A phenylalanine on a helix, one of four phenylalanines in the site, marks the surface of interest on the HPr-rel-A system PqqD family peptide chaperone from Bacteroidota. This chaperone is the target, and the binder is a 124-residue nanobody. All structures and outcomes here are computed, and none has been tested experimentally.

Target sequence: MKLKPNIATSEAGFVFNPATGDSFAASPLAAEILALLRAGEPAAGIVAQLLARYDVSESQLRRDLDDFLAQLHSFQLLESAA

Starting nanobody: QVQLVESGGGLVQPGGSLRLSCAASGFTVSSYTMAWFRQAPGKEREGVSWLWSRDGSTTYVDSVKDRFTISRHNANNTVYLQMNMLKPEDTAIYYCAADKRKPPIQPVGLFDYWGQGTQVTVSS

Co-folded model of the target and the binder:
Amino acid sequence: MKLKPNIATSEAGFVFNPATGDSFAASPLAAEILALLRAGEPAAGIVAQLLARYDVSESQLRRDLDDFLAQLHSFQLLESAA
Amino acid sequence: QVQLVESGGGLVQPGGSLRLSCAASGFTVSSYTMAWFRQAPGKEREGVSWLWSRDGSTTYVDSVKDRFTISRHNANNTVYLQMNMLKPEDTAIYYCAADKRKPPIQPVGLFDYWGQGTQVTVSS
């Protein structure tokens, strides 16, 4: 899963999709995940990095990440993988 | 029935401070993502700050970062916006908004519930 290459993101947690004209506000944690997706980090790597920094169960984190990725897909922010 | 009532607006000199309140009824503020928006005369409504329900974290637009603080007081079911170092550019109607979904990312301006707004005027 990767962000589409033309999605604009900021450290402050803002996202702009120039193809759709949509703007989004993101929580600080969501902004971290967006940065990892832009860097090409696979979902397992994202989970491992977040478990190392946050006091959360792996099962809850995987569920939350799956929900978040589905939201990004529904907002047309994710690139279709081949 | 969900209701949001803003208060605390007024006239203040540049450099001054105001604290806006958003009293909520019909839901618990800690369970919703809460936000403040503002609309200056002749401009589109813009987001100011978000208090995310999932983890209690906050997001601010750059123009208010380090000057404004969003917070909540669960015992009173109220959300606050502390506004310091106010500038004439901060003049606007300020709206409280709430979204019953708990997304970590939110389309700007797409909230379920809105207050009626409170006027903030920053003038010398």

Numbering runs sequentially along each chain and follows no antibody scheme. That phenylalanine is the target's F68. In the starting model, the nanobody's CDR3 loop lies against it and pairs with the target backbone from S23 to S27, while CDR2 meets target residues including F14, A25, P28 and D64. Each trial makes substitutions in the best design so far.

## Trial 1

What does S57I/P104L/I105S do to the starting nanobody?

Prediction: It ranks far lower and is set aside. Originally, S57 touches target P28, P104 touches target F68, and I105 sits among target F24, A26, F68, L72 and F75. The variant cannot be placed reliably. A small polar serine plausibly suits that hydrophobic cluster poorly, but the three substitutions are not separated.

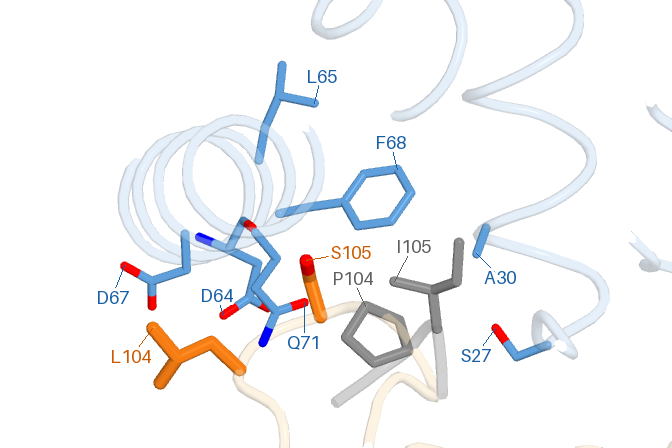
P104L/I105S overlaid on the earlier pose near target S27, F68 and Q71, with old side chains gray, new ones orange and target residues blue. Dashes in these pictures mark polar contacts in a single prediction; only those that persist from model to model count as bonds in the text.

## Trial 2

How does W50F/S57I/T58S in CDR2 fare?

Prediction: A large predicted loss, so the starting design stays. W50 rests on target F14 and A25, while S57 contacts target P28 and T58 only grazes it. No dependable binding arrangement emerges for the variant, leaving no new contacts to explain which substitution matters.

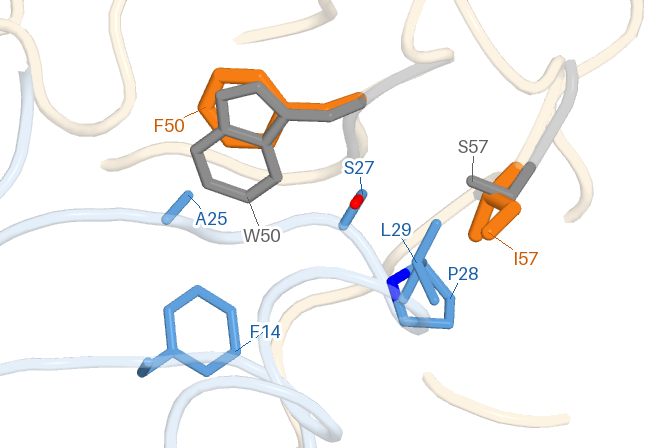
W50F/S57I overlaid on the earlier pose beside target F14, A25 and P28.

## Trial 3

What follows from P104F in CDR3?

Prediction: Predicted affinity is much higher, and P104F is carried forward. Like the proline, F104 contacts target F68 and forms a backbone hydrogen bond with target S27. It adds packing against target D64 and a hydrogen bond from its backbone to target Q71. A larger hydrophobic side chain probably fills the space beside the helix better.

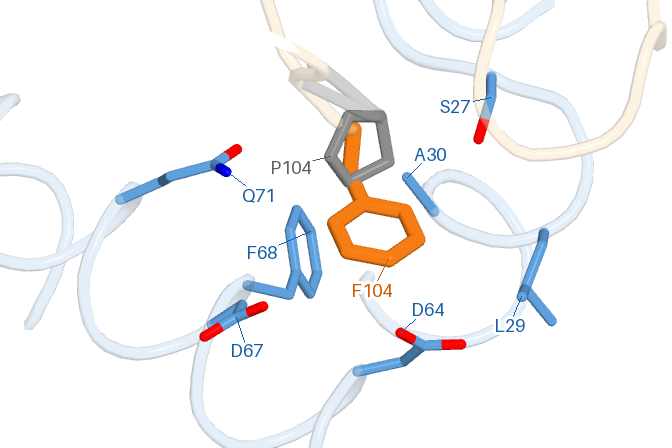
P104F with target S27, D64, F68 and Q71.

## Trial 4

Where does F104T/I105L rank?

Prediction: Far lower, and neither substitution is kept. F104 lies against target D64 and F68, and I105 reaches the cluster around target F24, L72 and F75. The variant's position on the target is uncertain. Trading a broad ring for a small polar threonine is the greater chemical change and may be the cause.

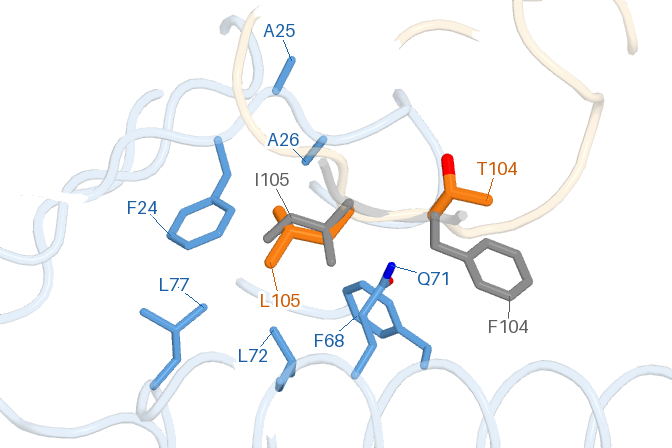
F104T/I105L near target F24, F68, Q71 and L72.

## Trial 5

What does W50F do on its own?

Prediction: It is predicted to impair binding, so W50 stays. Phenylalanine touches the same target residues as tryptophan, F14 and A25, so the contact partners do not explain the loss. The larger tryptophan ring may simply cover them more fully.

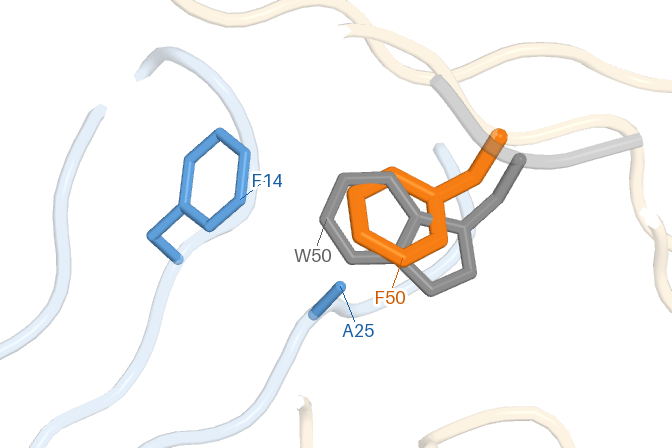
W50F beside target F14 and A25.

## Trial 6

How does the aliphatic pair I105L/V108I compare?

Prediction: It is predicted to be neutral and is not adopted. L105 retains packing on target F24, A26, F68 and F75 but loses L72, and meets target Q71 through a backbone hydrogen bond. I108 adds target F14 to the valine's contacts, and binder F104 gains target A30. These shifts may cancel, or each may matter little.

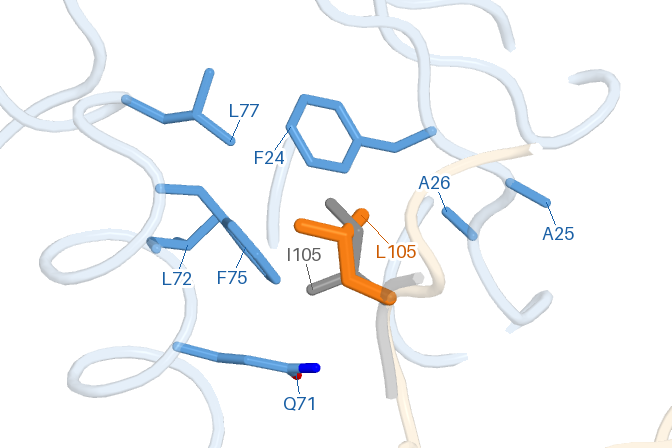
I105L among target F24, A26, L72 and F75.

## Trial 7

What is the effect of P103K/V108I?

Prediction: A predicted gain, and both substitutions are carried forward. K103 leans on target Q71, which the proline only brushed. I108 keeps the valine's contacts with target S23 and F24 and extends to A25, while binder R54 loses a salt bridge to target D67. Fuller coverage of the strand could be the reason, although neither substitution is tested alone.

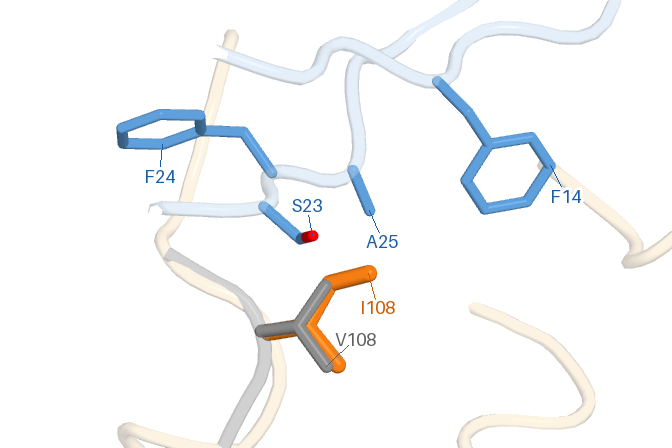
V108I with target F14, S23, F24 and A25.

## Trial 8

What happens with W52R in CDR2?

Prediction: Predicted affinity is much lower, and W52 is retained. The tryptophan lies across target A25, A26 and S27, whereas the arginine variant has no trustworthy placement. These small target residues probably offer a shallow surface that suits a flat ring better than a flexible, charged chain.

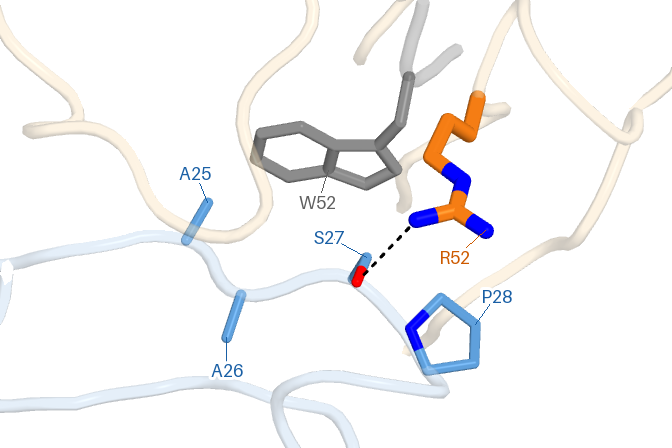
W52R beside target A25, A26, S27 and P28.

## Trial 9

How does the design respond to W52M/R54L?

Prediction: The pair is predicted to be strongly deleterious and is dropped. It removes both the ring covering target A25 to S27 and the charge that pairs with target D64. The modelled complex becomes unreliable, and either removal could be responsible.

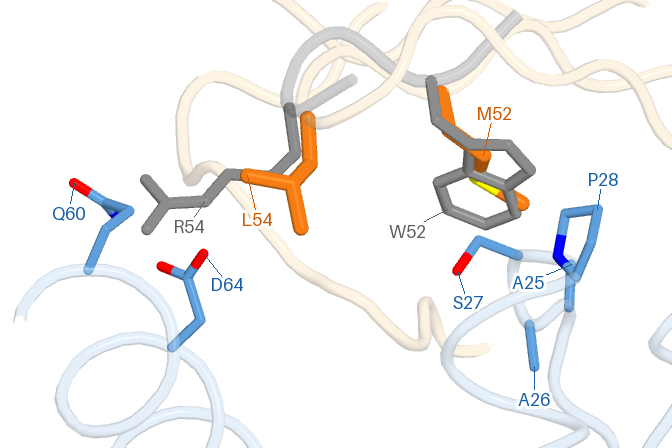
W52M/R54L near target A25, S27 and D64.

## Trial 10

What comes of W50M/F104L?

Prediction: It ranks far lower, leaving the best design so far unchanged. M50 keeps target A25 but loses F14, which binder I108 now touches. L104 keeps target S27 and F68 and exchanges D64 for L29. Losing the ring at binder position 50 is a plausible cause, given trial 5, but the two effects are not separated here.

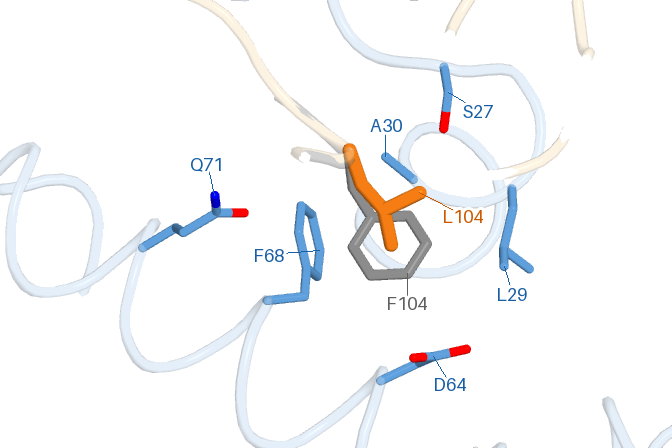
F104L with target S27, L29, D64 and F68.

## Trial 11

Does shortening a side chain with Q106N make a difference?

Prediction: It brings a large predicted loss and is not kept. Q106 forms a backbone-to-backbone hydrogen bond with target A25, and the variant cannot be positioned with confidence. Asparagine has the same backbone atoms, so that contact does not explain the result.

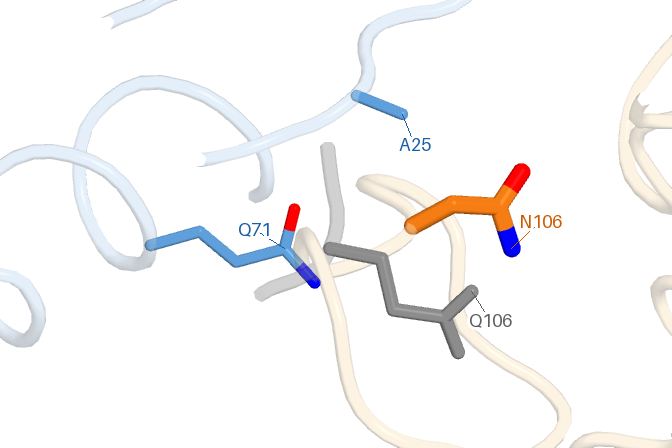
Q106N overlaid on the earlier pose near target A25 and Q71.

## Trial 12

Where does K102Y/Q106E leave the design?

Prediction: It ranks higher and becomes the best design so far. K102 only skims target Q71, whereas Y102 rests against target F75. E106 preserves the backbone bond to target A25. The new aromatic contact may help, but the pair also makes the loop's net charge more negative, and neither substitution can take sole credit.

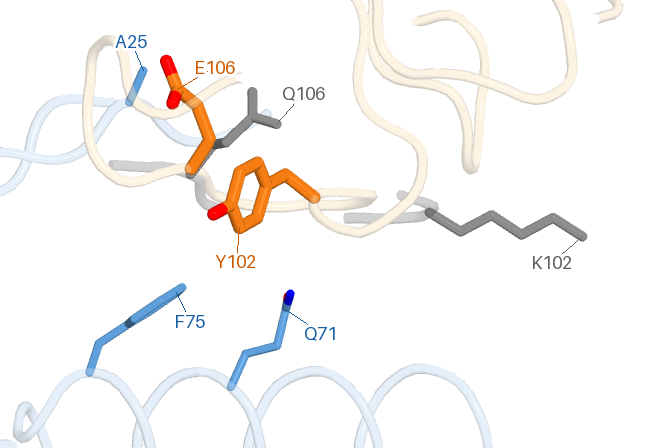
K102Y/Q106E with target A25, Q71 and F75.

## Trial 13

What does R54I/F104H do?

Prediction: It is predicted to impair binding severely and is set aside. In the best design so far, R54 forms salt bridges with target D64 and D67, and F104 contacts target D64 and F68. The variant finds no convincing placement. Removing the charge while putting a more polar ring beside target F68 may undermine two contacts with the same helix.

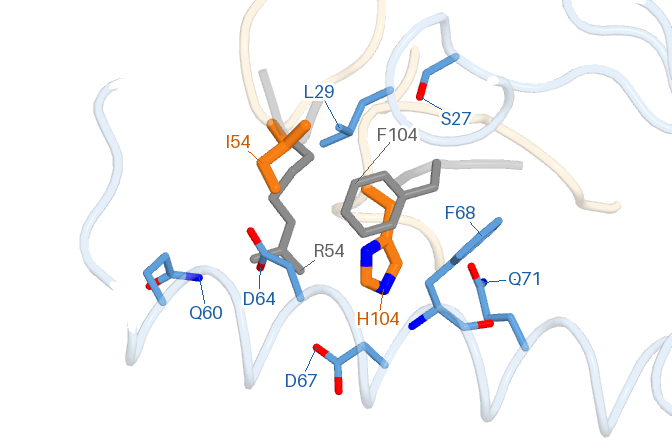
R54I/F104H overlaid on the earlier pose near target D64, D67 and F68.

## Trial 14

How does D55T at the edge of the interface fare?

Prediction: Predicted affinity is much lower, so D55 stays. The aspartate makes only glancing contact with target L29, and the variant's binding arrangement is unresolved. So little contact does not account for the loss, though D55 might help shape CDR2.

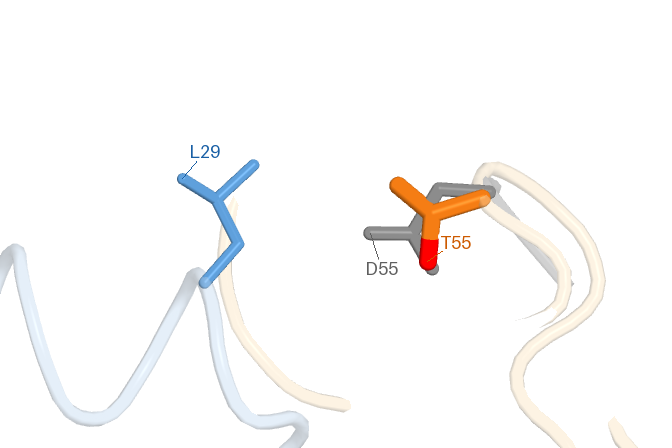
D55T overlaid on the earlier pose beside target L29.

## Trial 15

What is the outcome of W52Y/R54I?

Prediction: It ranks lower and is not adopted. Y52 still covers target A25, A26 and S27 and adds a hydrogen bond to the A25 backbone. I54 forms no salt bridges and scarcely reaches target L29 and D64. Elsewhere, binder Y102 gains target Q71, binder F104 adds a bond to target S27, and binder I108 loses target A25. The missing charge pairing may outweigh the additions.

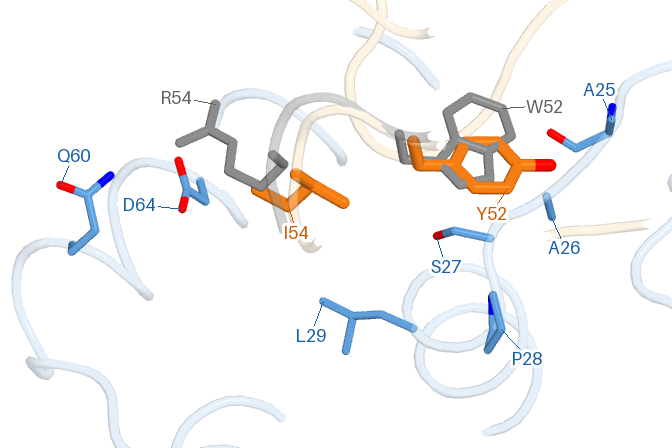
W52Y/R54I with target A25, S27, L29 and D64.

## Trial 16

How does T59N/I108V compare?

Prediction: A large predicted loss, so T59 and I108 remain. N59 keeps the hydrogen bond to the target's A26 backbone and adds one to A12, but no longer touches target F14. V108 gives up target F14 and A25. An extra hydrogen bond apparently cannot replace the nonpolar contact lost across the two positions.

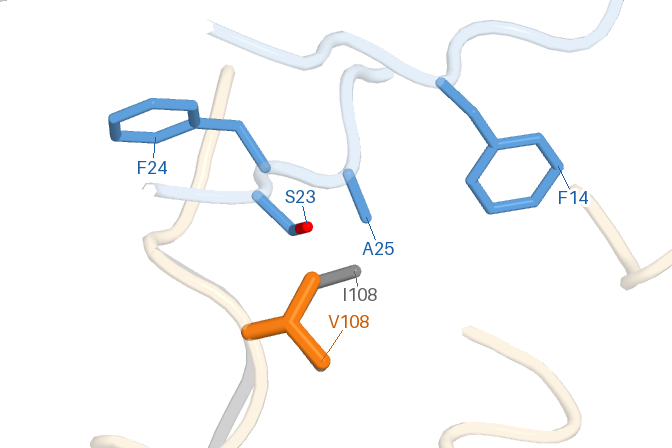
I108V beside target F14, S23, F24 and A25.

## Trial 17

What follows from K103P/F104L/L110G?

Prediction: The combination is predicted to improve binding, and all three are carried forward. L104 keeps target F68, trades target D64 for L29, and adds a further hydrogen bond with target S27. P103 just grazes target Q71, while the lysine it replaces had no lasting contact, and position 110 has none before or after.

Leucine may suit the nonpolar space between target L29 and F68, and proline and glycine may adjust the loop's shape. F104L also appears in the much lower-ranking trial 10, which shows why a group's outcome cannot be assigned to each member.

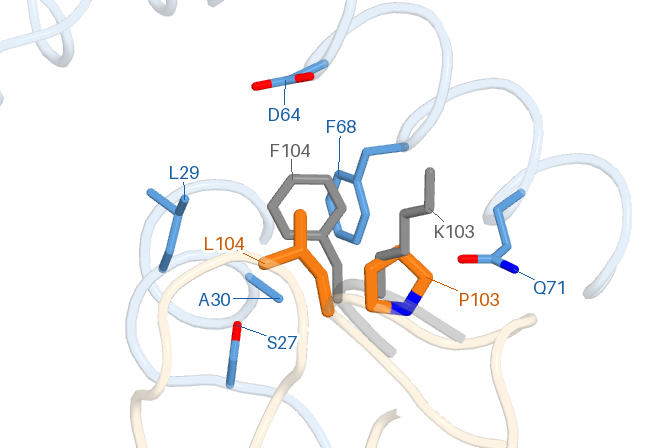
K103P/F104L with target S27, L29, F68 and Q71.

## Trial 18

What happens with Y102Q/E106W?

Prediction: It ranks far lower, and neither substitution is kept. Y102 contacts target F75 and E106 pairs with the backbone of target A25, but the variant has no reliable fit. The lost aromatic contact, the added bulk beside the strand, or both could be responsible.

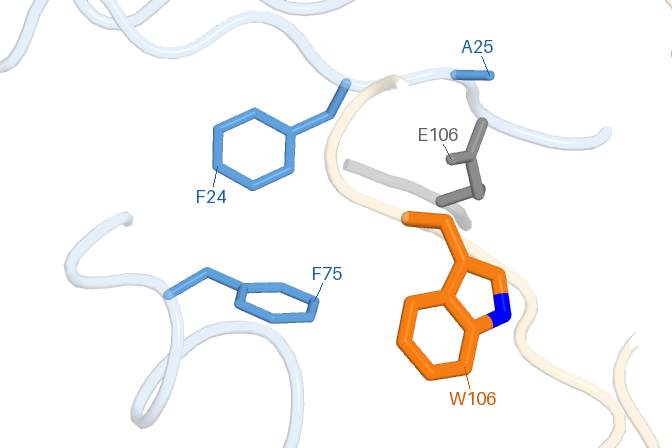
E106W near target F24, A25 and F75.

## Trial 19

What is the effect of R101Y/I108D?

Prediction: It is predicted to be strongly deleterious and is dropped. The R101 backbone bonds to target Q71, and I108 covers target S23, F24 and A25. Where the variant would sit is unclear. Burying aspartate's charge against this largely nonpolar patch is probably costly, though R101Y may contribute.

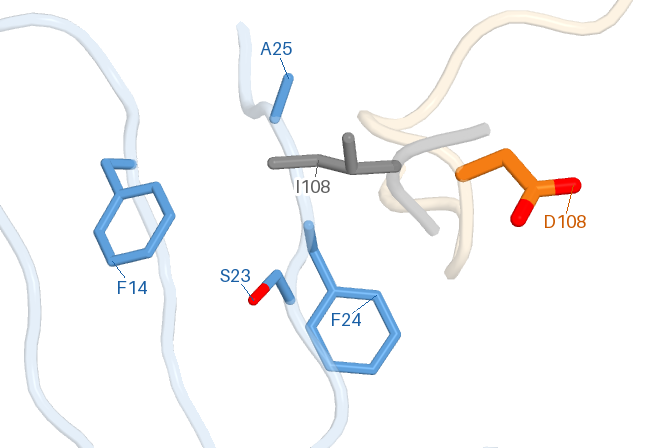
I108D beside target F14, S23, F24 and A25.

## The best design overall

The design from trial 17 ranks highest, far above the start. It carries K102Y/P104L/Q106E/V108I/L110G, with position 103 back at its original proline.

Final nanobody: QVQLVESGGGLVQPGGSLRLSCAASGFTVSSYTMAWFRQAPGKEREGVSWLWSRDGSTTYVDSVKDRFTISRHNANNTVYLQMNMLKPEDTAIYYCAADKRYPLIEPIGGFDYWGQGTQVTVSS

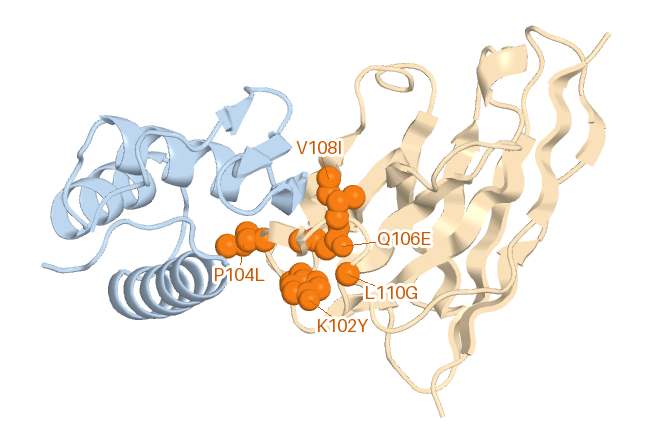
The whole final complex, with the target pale blue, the binder pale orange and side chains that differ from the start as orange spheres.

## What this target wants from a binder

The predictions favor a CDR3 whose backbone at positions 104, 106 and 108 pairs with target S27, A25 and S23, while hydrophobic side chains cover the nearby phenylalanines. Binder position 104 suits a sizeable nonpolar residue against target F68: phenylalanine gives a large predicted gain alone, and leucine serves in the best combination. Binder I105 and P107 cover target F24, F68 and F75 between them, and isoleucine is favored at 108 along the strand. Binder Y102, against target F75, and E106 are favored as a pair.

In CDR2, the predictions favor the original residues: W50 and T59 against target F14, W52 across target A25 to S27, positively charged R54 opposite target D64, and D55 despite its minimal contact.

They argue against smaller side chains at binder position 50, arginine at 52 and asparagine at 106. Combinations that remove the charge at 54, put tryptophan at 106, or place polar or charged residues at 104, 105 or 108 also rank lower, though the share of each substitution remains uncertain.